# Tuning a nanobody against a deaminase domain

The target is a CMP/dCMP-type deaminase domain-containing protein: MVRSEDYQAMLVVAIAEARLGLAEGGIPIGAATFDGEGNLLGRGHNRRVQENDPSVHAETDALRKAGRQRSYRNSTMVTTLVPCWYCGSSVRQFNIGTLVVGDSVNTASK

The binder starts as this 114-residue nanobody: QVQLVESGGGLVQAGGSLRLSCAASGSISRIYAMGWYRQAPGKQRELVAAIDFVMDTAYADSVKGRFTLSRDNAKNTVYLQMNSLKPEDTAVYYCNVIDNPRYWGQGTQVTVSS

Folding the sequences together gives this model.
Amino acid sequence: MVRSEDYQAMLVVAIAEARLGLAEGGIPIGAATFDGEGNLLGRGHNRRVQENDPSVHAETDALRKAGRQRSYRNSTMVTTLVPCWYCGSSVRQFNIGTLVVGDSVNTASK
Amino acid sequence: QVQLVESGGGLVQAGGSLRLSCAASGSISRIYAMGWYRQAPGKQRELVAAIDFVMDTAYADSVKGRFTLSRDNAKNTVYLQMNSLKPEDTAVYYCNVIDNPRYWGQGTQVTVSS
């Protein structure tokens, strides 16, 4: 069972993805998705620069890596940055149960 | 398939030190993150520390400054150096690999006497 005490360990995975993105010359934003038992479903990072594709955010990269699941309802997604409207809609669309953000950026964009 | 072997537990007096090891083996090409959890009798399992393959670490507030987690990627082994031990640190300590599935060791007992 995933509990709030697990969130720090889950964020370690997302931070590692952000650092991988930075080392590749990209934007250092990472994310990971876990099932209700804490199994890693997918991990990813922003690939706007690496793939020349503005639609590849950390959250969407993690979700495409997690792939088809019976349900995301009990899942936890962790991110290093607050999702934008695009990624927030994806979280809602897939009924992701919990979103944990390791760092907050106050923006006027939303 | 991954097997986890914990070692280094035991009995120690308050103020003492112990060093736990956890070696991962099996058919795995990369271990992204490993951690230590602990569970005292009648309590919920709690995170102690976690470390990823690029050496970022997280610690529970109750152990910050006293415990240090390190990792040897060549050996797939993590080490938990536990200093300034307190009776409250008494628990079974479980090594964990954060993957799919999540892998757990069988646990090692740490007992801190006053």
């Amino acid at each position: 069972m995933v509990r709030s005490e697990d969130y720090q360990a889950m964020l370690v995975v997302a931070i590692a993805e952000a650092r991988l993105g930075l080392a590749e010359g990209g934007i250092p934003i990472g994310a990971a998705t876990f099932d209700g038992e804490g199994n890693l479903l997918g991990r990813g990072h922003n690939r706007r620069v690496q793939e020349n594709d503005p639609s590849v955010h950390a959250e969407t990269d993690a979700l495409r890596k997690a792939g088809r699941q019976r349900s995301y309802r009990n899942s936890t997604m962790v991110t290093t940055l607050v999702p934008c409207w695009y990624c927030g809609s994806s979280v809602r669309q897939f009924n992701i149960g919990t979103l944990v953000v390791g760092d907050s950026v106050n923006t006027a964009s939303k | 398939q991954v097997q986890l072997v914990e070692s280094g537990g035991g009995l120690v007096q308050a103020g003492g030190s112990l060093r736990l090891s956890c070696a991962a083996s099996g058919s795995i090409s990369r271990i992204y993150a490993m951690g230590w959890y602990r569970q005292a009798p009648g309590k919920q399992r709690e995170l102690v520390a976690a470390i990823d393959f690029v050496m970022d670490t997280a610690y529970a507030d109750s152990v910050k400054g006293r415990f240090t987690l390190s990792r040897d990627n060549a050996k797939n082994t993590v080490y938990l150096q536990m200093n300034s031990l307190k009776p409250e640190d008494t628990a079974v300590y479980y090594c964990n690999v954060i993957d799919n599935p999540r892998y757990w060791g069988q646990g090692t007992q740490v007992t801190v006497s006053s």

The site centers on a target helix bearing nonpolar Ala9, Val12, Val13, Ile15, Ala16 and Leu20, along with charged Arg19. Nearby lie the target's Glu37–Leu40 loop and, on a strand, its Arg43.

Every structure and binding effect described here is computed rather than measured. Each mutant is compared with the parent, the best design so far. Numbering is sequential, not an antibody scheme, and residues belong to the binder unless marked as the target's.

## 1. N100W and P101Q

Problem: In CDR3, Asn100 touches target Leu40 and hydrogen-bonds to its backbone, while Pro101 grazes target Asn39. How do N100W and P101Q affect affinity?

Solution: Predicted affinity decreases, and no reliable pose emerges. Tryptophan may be too bulky, or the loop may miss proline's rigidity.

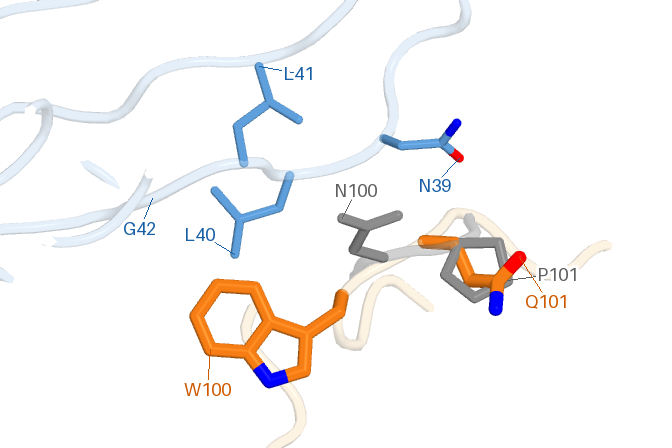
N100W and P101Q near target Asn39 and Leu40, with old side chains gray, new ones orange and target residues blue. In every panel, a dashed line is a polar contact in that particular model; some don't hold up in repeat predictions, and the text doesn't count them.

## 2. D52N and D99G

Problem: Asp52 in CDR2 rests on target Val12 and Ala16, and Asp99 pairs backbones with target Leu40. Do D52N and D99G weaken or strengthen the grip?

Solution: They greatly strengthen the predicted grip, and this becomes the parent. Asn52 adds a hydrogen bond to the target's Val12 backbone, and Gly99 keeps the backbone pairing. Tyr32 gains hydrogen bonds to target Glu17 and Arg43, while Tyr37 and Asn100 lose theirs. Asparagine may help because, unlike aspartate, its side chain can donate to a carbonyl, but neither mutation is tested alone.

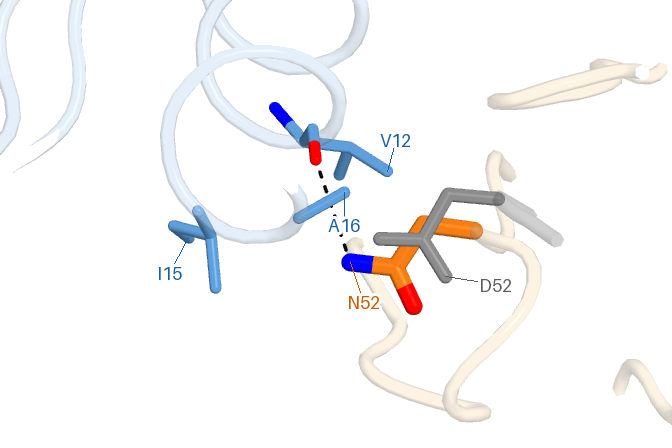
D52N beside target Val12, Ile15 and Ala16.

## 3. N52I and G99Y

Problem: Asn52 and Gly99 bond to the target backbone at Val12 and Leu40, respectively. How does N52I with G99Y compare with the parent?

Solution: It falls far short in predicted affinity, with no dependable pose. Isoleucine's side chain cannot hydrogen-bond, and tyrosine may crowd the backbone pairing.

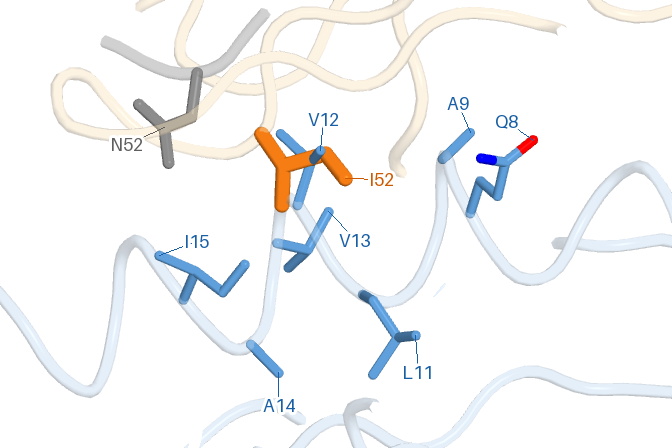
N52I near target Val12 and Ile15.

## 4. D56A and T57V

Problem: In CDR2, Asp56 touches target Ile15 and forms a salt bridge with target Arg19, while Thr57 skims target Val12. What do D56A and T57V do to affinity?

Solution: Computed affinity drops sharply. The pose is uncertain, but removing the charge that pairs with the arginine is a plausible cause.

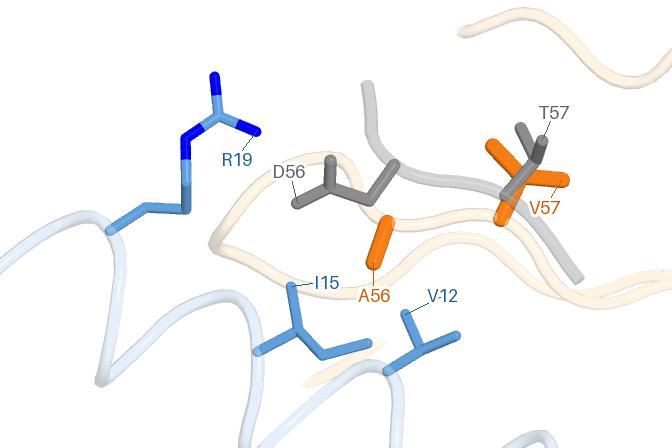
D56A and T57V near target Val12, Ile15 and Arg19.

## 5. A33F and F53V

Problem: Ala33 in CDR1 just reaches target Val12 and Val13, and Phe53 covers target Ala16 and Leu20. Do A33F and F53V loosen or tighten the hold?

Solution: The modelled hold is far looser, without a trustworthy pose. Phenylalanine may overfill position 33, while valine may leave the nonpolar patch underfilled.

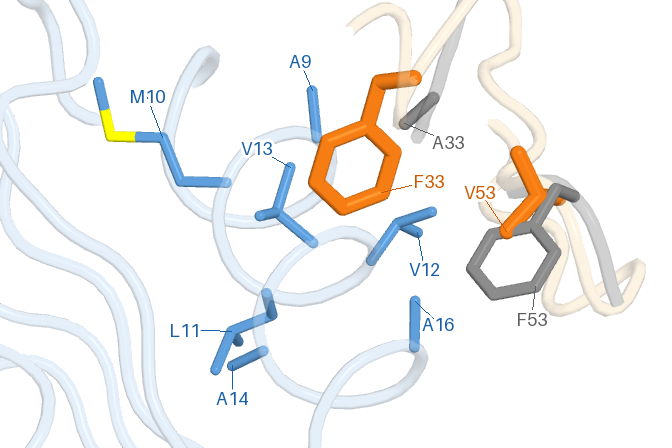
A33F and F53V near target Val12, Val13 and Ala16.

## 6. G99D and P101L

Problem: Gly99 pairs with target Leu40, and Pro101 lies against target Gly38 and Asn39. How does G99D with P101L measure up?

Solution: Predicted binding is far below the parent's, and the pose is unresolved. Restoring aspartate and removing proline may shift CDR3's preferred shape.

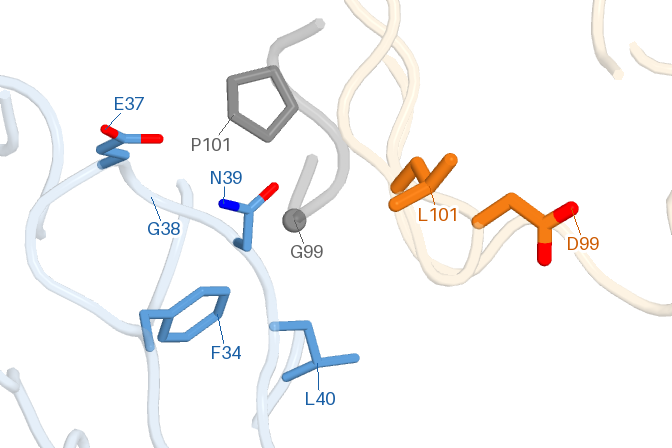
G99D and P101L near target Gly38, Asn39 and Leu40.

## 7. I98L and P101L

Problem: Ile98 sits on target Ala9 and Val13, and Pro101 on target Gly38 and Asn39. How does affinity respond to I98L and P101L?

Solution: Predicted affinity falls steeply, with no clear placement. Leucine is similarly hydrophobic but branches differently, so shape may matter at 98, alongside the lost proline.

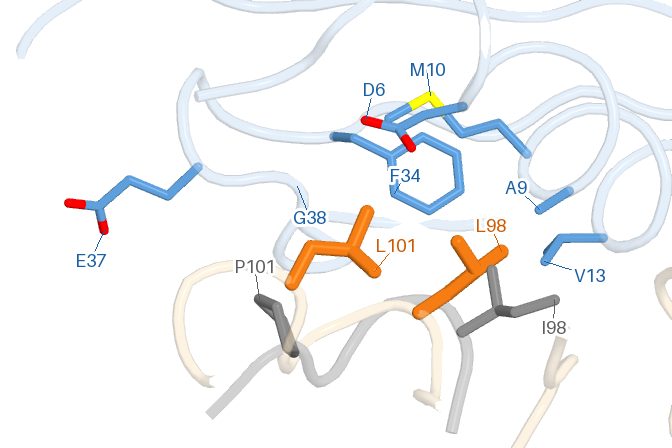
I98L and P101L near target Ala9, Val13 and Gly38.

## 8. Y32K and G99M

Problem: Tyr32 touches target Ala16 and Leu20 and bonds to target Glu17 and Arg43, while Gly99 pairs with target Leu40. Do Y32K and G99M weaken or strengthen binding?

Solution: They greatly weaken computed binding, leaving the pose in doubt. Lysine may repel the arginine, and methionine may restrict a loop that favors glycine.

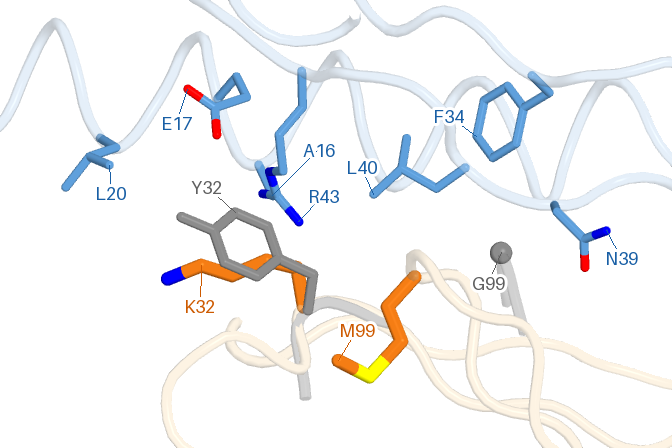
Y32K and G99M near target Glu17, Leu40 and Arg43.

## 9. N100T and P101N

Problem: Asn100 now only brushes target Gly38, while Pro101 meets target Gly38 and Asn39. Where does N100T with P101N stand against the parent?

Solution: It trails far behind in predicted affinity and has no reliable pose. Since Asn100 contributes little contact, altered loop shape is a reasonable guess.

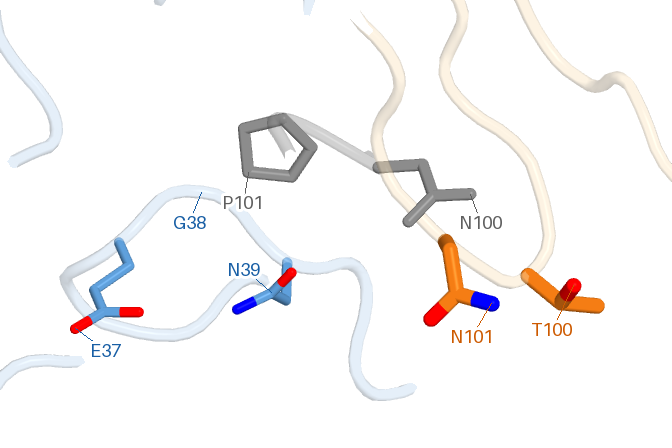
N100T and P101N near target Glu37, Gly38 and Asn39.

## 10. Y32N and P101R

Problem: Tyr32 spans the target's helix and Arg43, and Pro101 leans on target Gly38 and Asn39. What is the effect of Y32N and P101R?

Solution: Predicted affinity decreases. Asn32 still bonds to target Arg43 but trades the tyrosine's helix contacts for target Val13 and Leu40. Arg101 scarcely reaches target Asn39. Thinner packing may explain the loss.

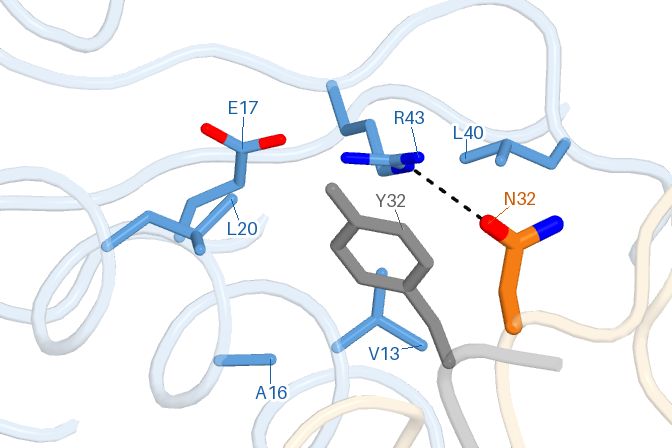
Y32N among target Val13, Glu17, Leu40 and Arg43.

## 11. D56I and A58D

Problem: Asp56 pairs with target Arg19, and Ala58 rests on target Gln8. Do D56I and A58D loosen or tighten the grip?

Solution: The predicted grip loosens greatly, and no pose is convincing. Isoleucine cannot form the salt bridge, and an aspartate two positions along apparently cannot compensate.

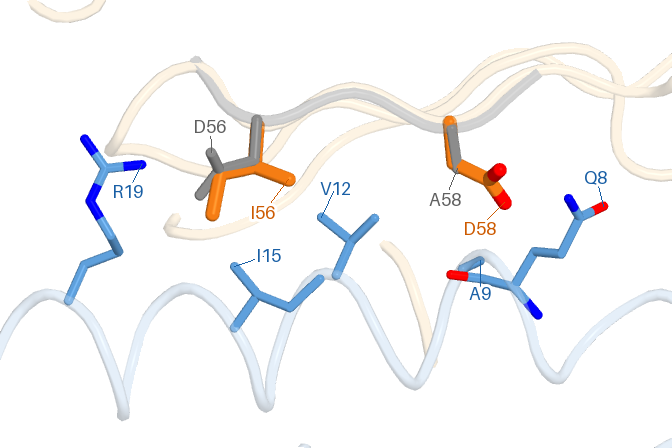
D56I and A58D near target Gln8, Ile15 and Arg19.

## 12. Y59Q and P101L

Problem: Tyr59 grazes target Gln8, and Pro101 contacts target Gly38 and Asn39. How does Y59Q with P101L compare?

Solution: It falls short of the parent's predicted affinity. Gln59 makes no lasting contact, and Leu101 touches target Gly38 and forms a backbone hydrogen bond to target Asn39. Arg45 loses its bond to target Arg3, which may contribute. Mutants 6 and 7 share P101L but fare worse, suggesting that G99D and I98L carry their own costs.

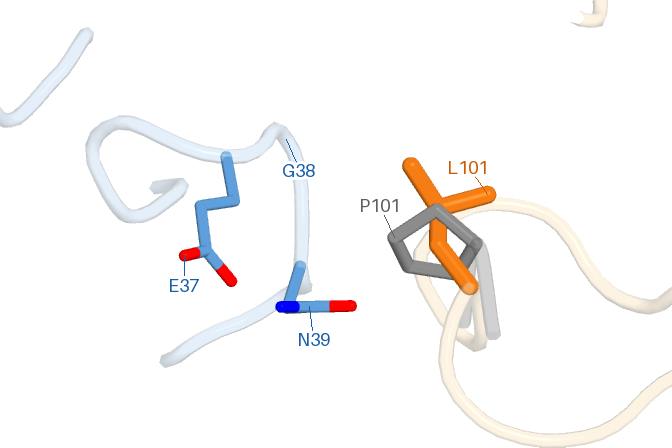
P101L beside target Glu37, Gly38 and Asn39.

## 13. F53R and Y59L

Problem: Phe53 covers target Ala16 and Leu20, while Tyr59 skims target Gln8. How do F53R and Y59L affect affinity?

Solution: Computed affinity drops sharply. Leu59 remains marginal, Arg53 finds no stable partner, and Tyr32 loses target Glu17 and Leu20. A charged side chain probably suits this nonpolar patch poorly.

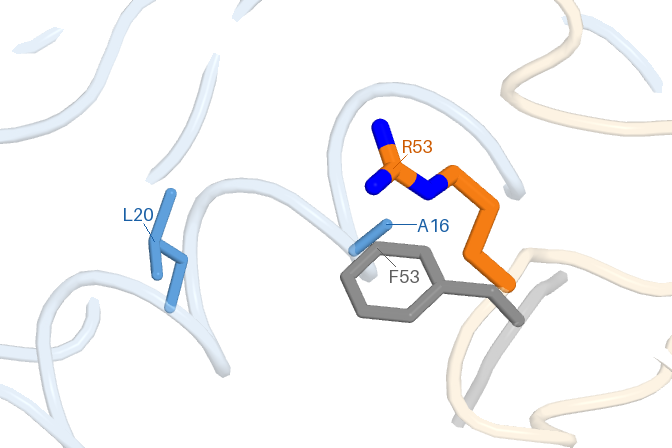
F53R near target Ala16 and Leu20.

## 14. A33T and T57F

Problem: Ala33 lightly touches target Val12 and Val13, and Thr57 brushes target Val12. Do A33T and T57F weaken or strengthen the hold?

Solution: They strengthen the predicted hold, giving a new parent. Thr33 packs against both valines, while Phe57 makes only glancing contact. Ile31 gains a backbone hydrogen bond to target Arg43, and Tyr32 trades target Ala16 and Glu17 for Leu40. Threonine plausibly fills a small gap, though Phe57 may also contribute.

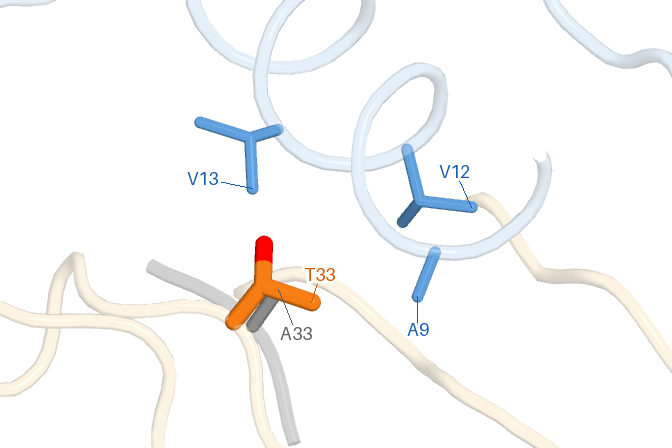
A33T beside target Ala9, Val12 and Val13.

## 15. V54I and F57H

Problem: Val54 touches target Ala16 and Arg19, and Phe57 grazes target Val12. How does V54I with F57H measure up?

Solution: It closely matches the parent in predicted affinity, so the parent stays. Ile54 keeps target Arg19 and swaps target Ala16 for Leu20, perhaps an even trade. His57 remains peripheral.

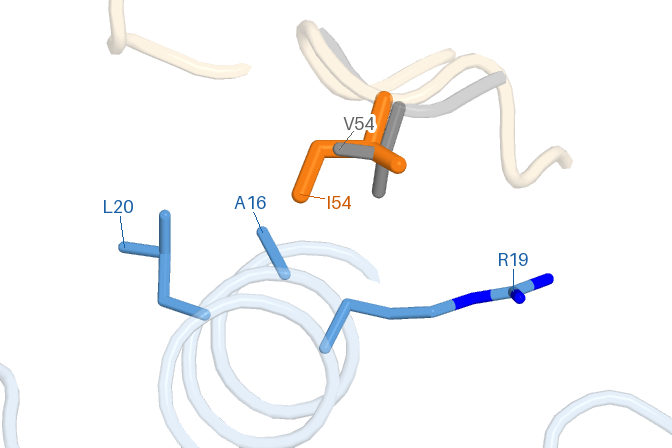
V54I beside target Ala16, Arg19 and Leu20.

## 16. A58M and N100F

Problem: Ala58 meets target Gln8, and in this parent Asn100 again bonds to the target's Leu40 backbone. What do A58M and N100F do to affinity?

Solution: Predicted affinity decreases. Met58 adds contact with target Val12, but Phe100 leaves target Leu40 and merely skims target Gly38. That loss may outweigh the added packing.

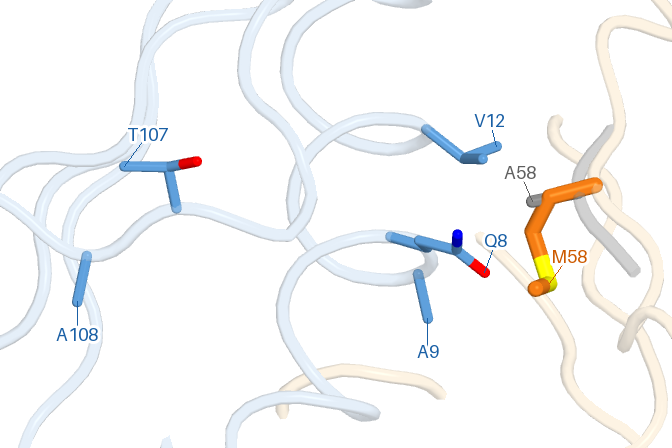
A58M near target Gln8 and Val12.

## 17. F53P and F57M

Problem: Phe53 lies on target Ala16 and Leu20, and Phe57 just reaches target Val12. Do F53P and F57M loosen or tighten the grip?

Solution: The modelled grip is far looser, with no dependable pose. Proline is the likelier cause, since it removes a packed ring and constrains CDR2's backbone.

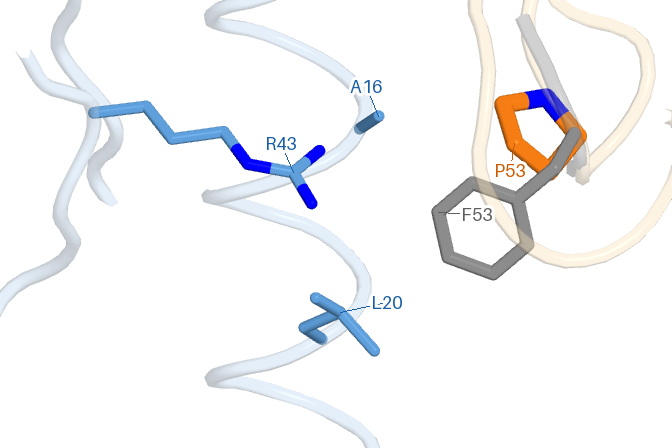
F53P near target Ala16, Leu20 and Arg43.

## 18. I31R and D56V

Problem: Ile31's backbone bonds to target Arg43, and Asp56 forms its salt bridge with target Arg19. How does I31R with D56V compare?

Solution: It falls far short in predicted affinity, and its placement is unclear. As in mutants 4 and 11, losing the aspartate is a likely cause.

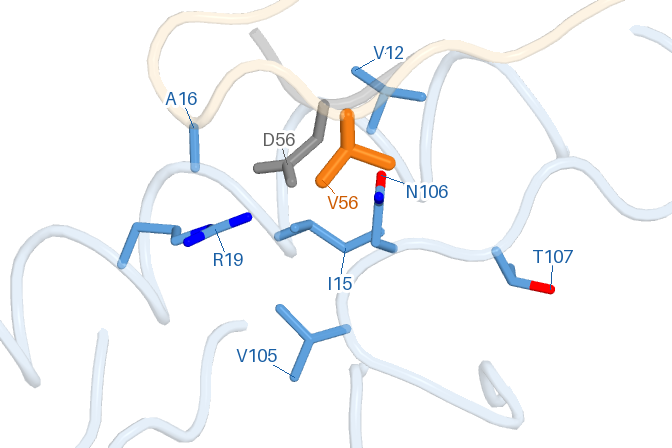
D56V near target Ile15 and Arg19.

## 19. I31K and V54L

Problem: Ile31 holds target Arg43 through its backbone, and Val54 rests on target Ala16 and Arg19. How do I31K and V54L affect affinity?

Solution: Predicted affinity increases, and both mutations are kept. Both positions retain their contacts, while Lys31 adds packing against target Leu20 and Leu54 adds a backbone hydrogen bond to target Arg19. Longer side chains may fit this end of the helix better, even though Tyr37 and Asn100 lose hydrogen bonds.

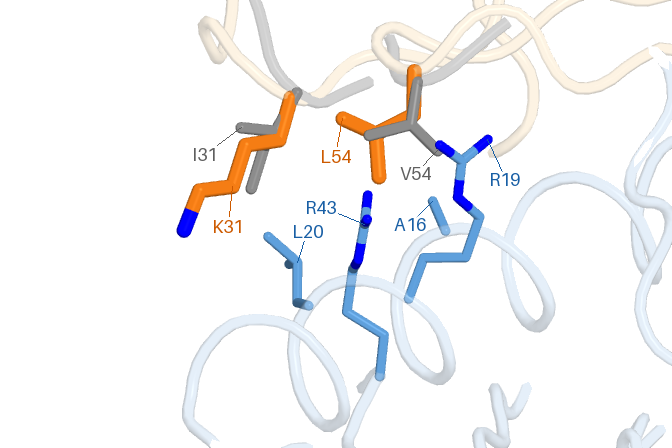
I31K and V54L among target Ala16, Arg19, Leu20 and Arg43.

## What this target wants

The best design is mutant 19: QVQLVESGGGLVQAGGSLRLSCAASGSISRKYTMGWYRQAPGKQRELVAAINFLMDFAYADSVKGRFTLSRDNAKNTVYLQMNSLKPEDTAVYYCNVIGNPRYWGQGTQVTVSS

It carries I31K, A33T, D52N, V54L, T57F and D99G. It is predicted to bind far better than the start, with moderate confidence in the modelled interface.

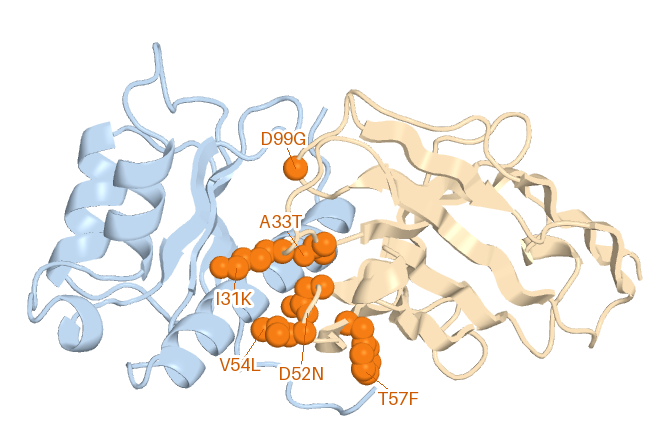
The final complex, with the target pale blue, the binder pale orange and the mutated side chains as orange spheres.

Along the target helix, the predictions favor close packing: a modest threonine at 33, an aromatic ring at 53, leucine at 54 and isoleucine at 98. They also favor polar anchors, with Asn52 donating to the target's Val12 backbone and negatively charged Asp56 pairing with target Arg19. Lys31 links target Leu20 and Arg43. Against the target loop, the favored residues are glycine at 99 and proline at 101. Position 57 appears more tolerant, although Phe57 ends up against target Ala108.

The predictions discourage removing the charge at 56, replacing Phe53 or Pro101, and adding large side chains at 33, 99 or 100. Because every mutant changes two residues, these single-position preferences remain inferences.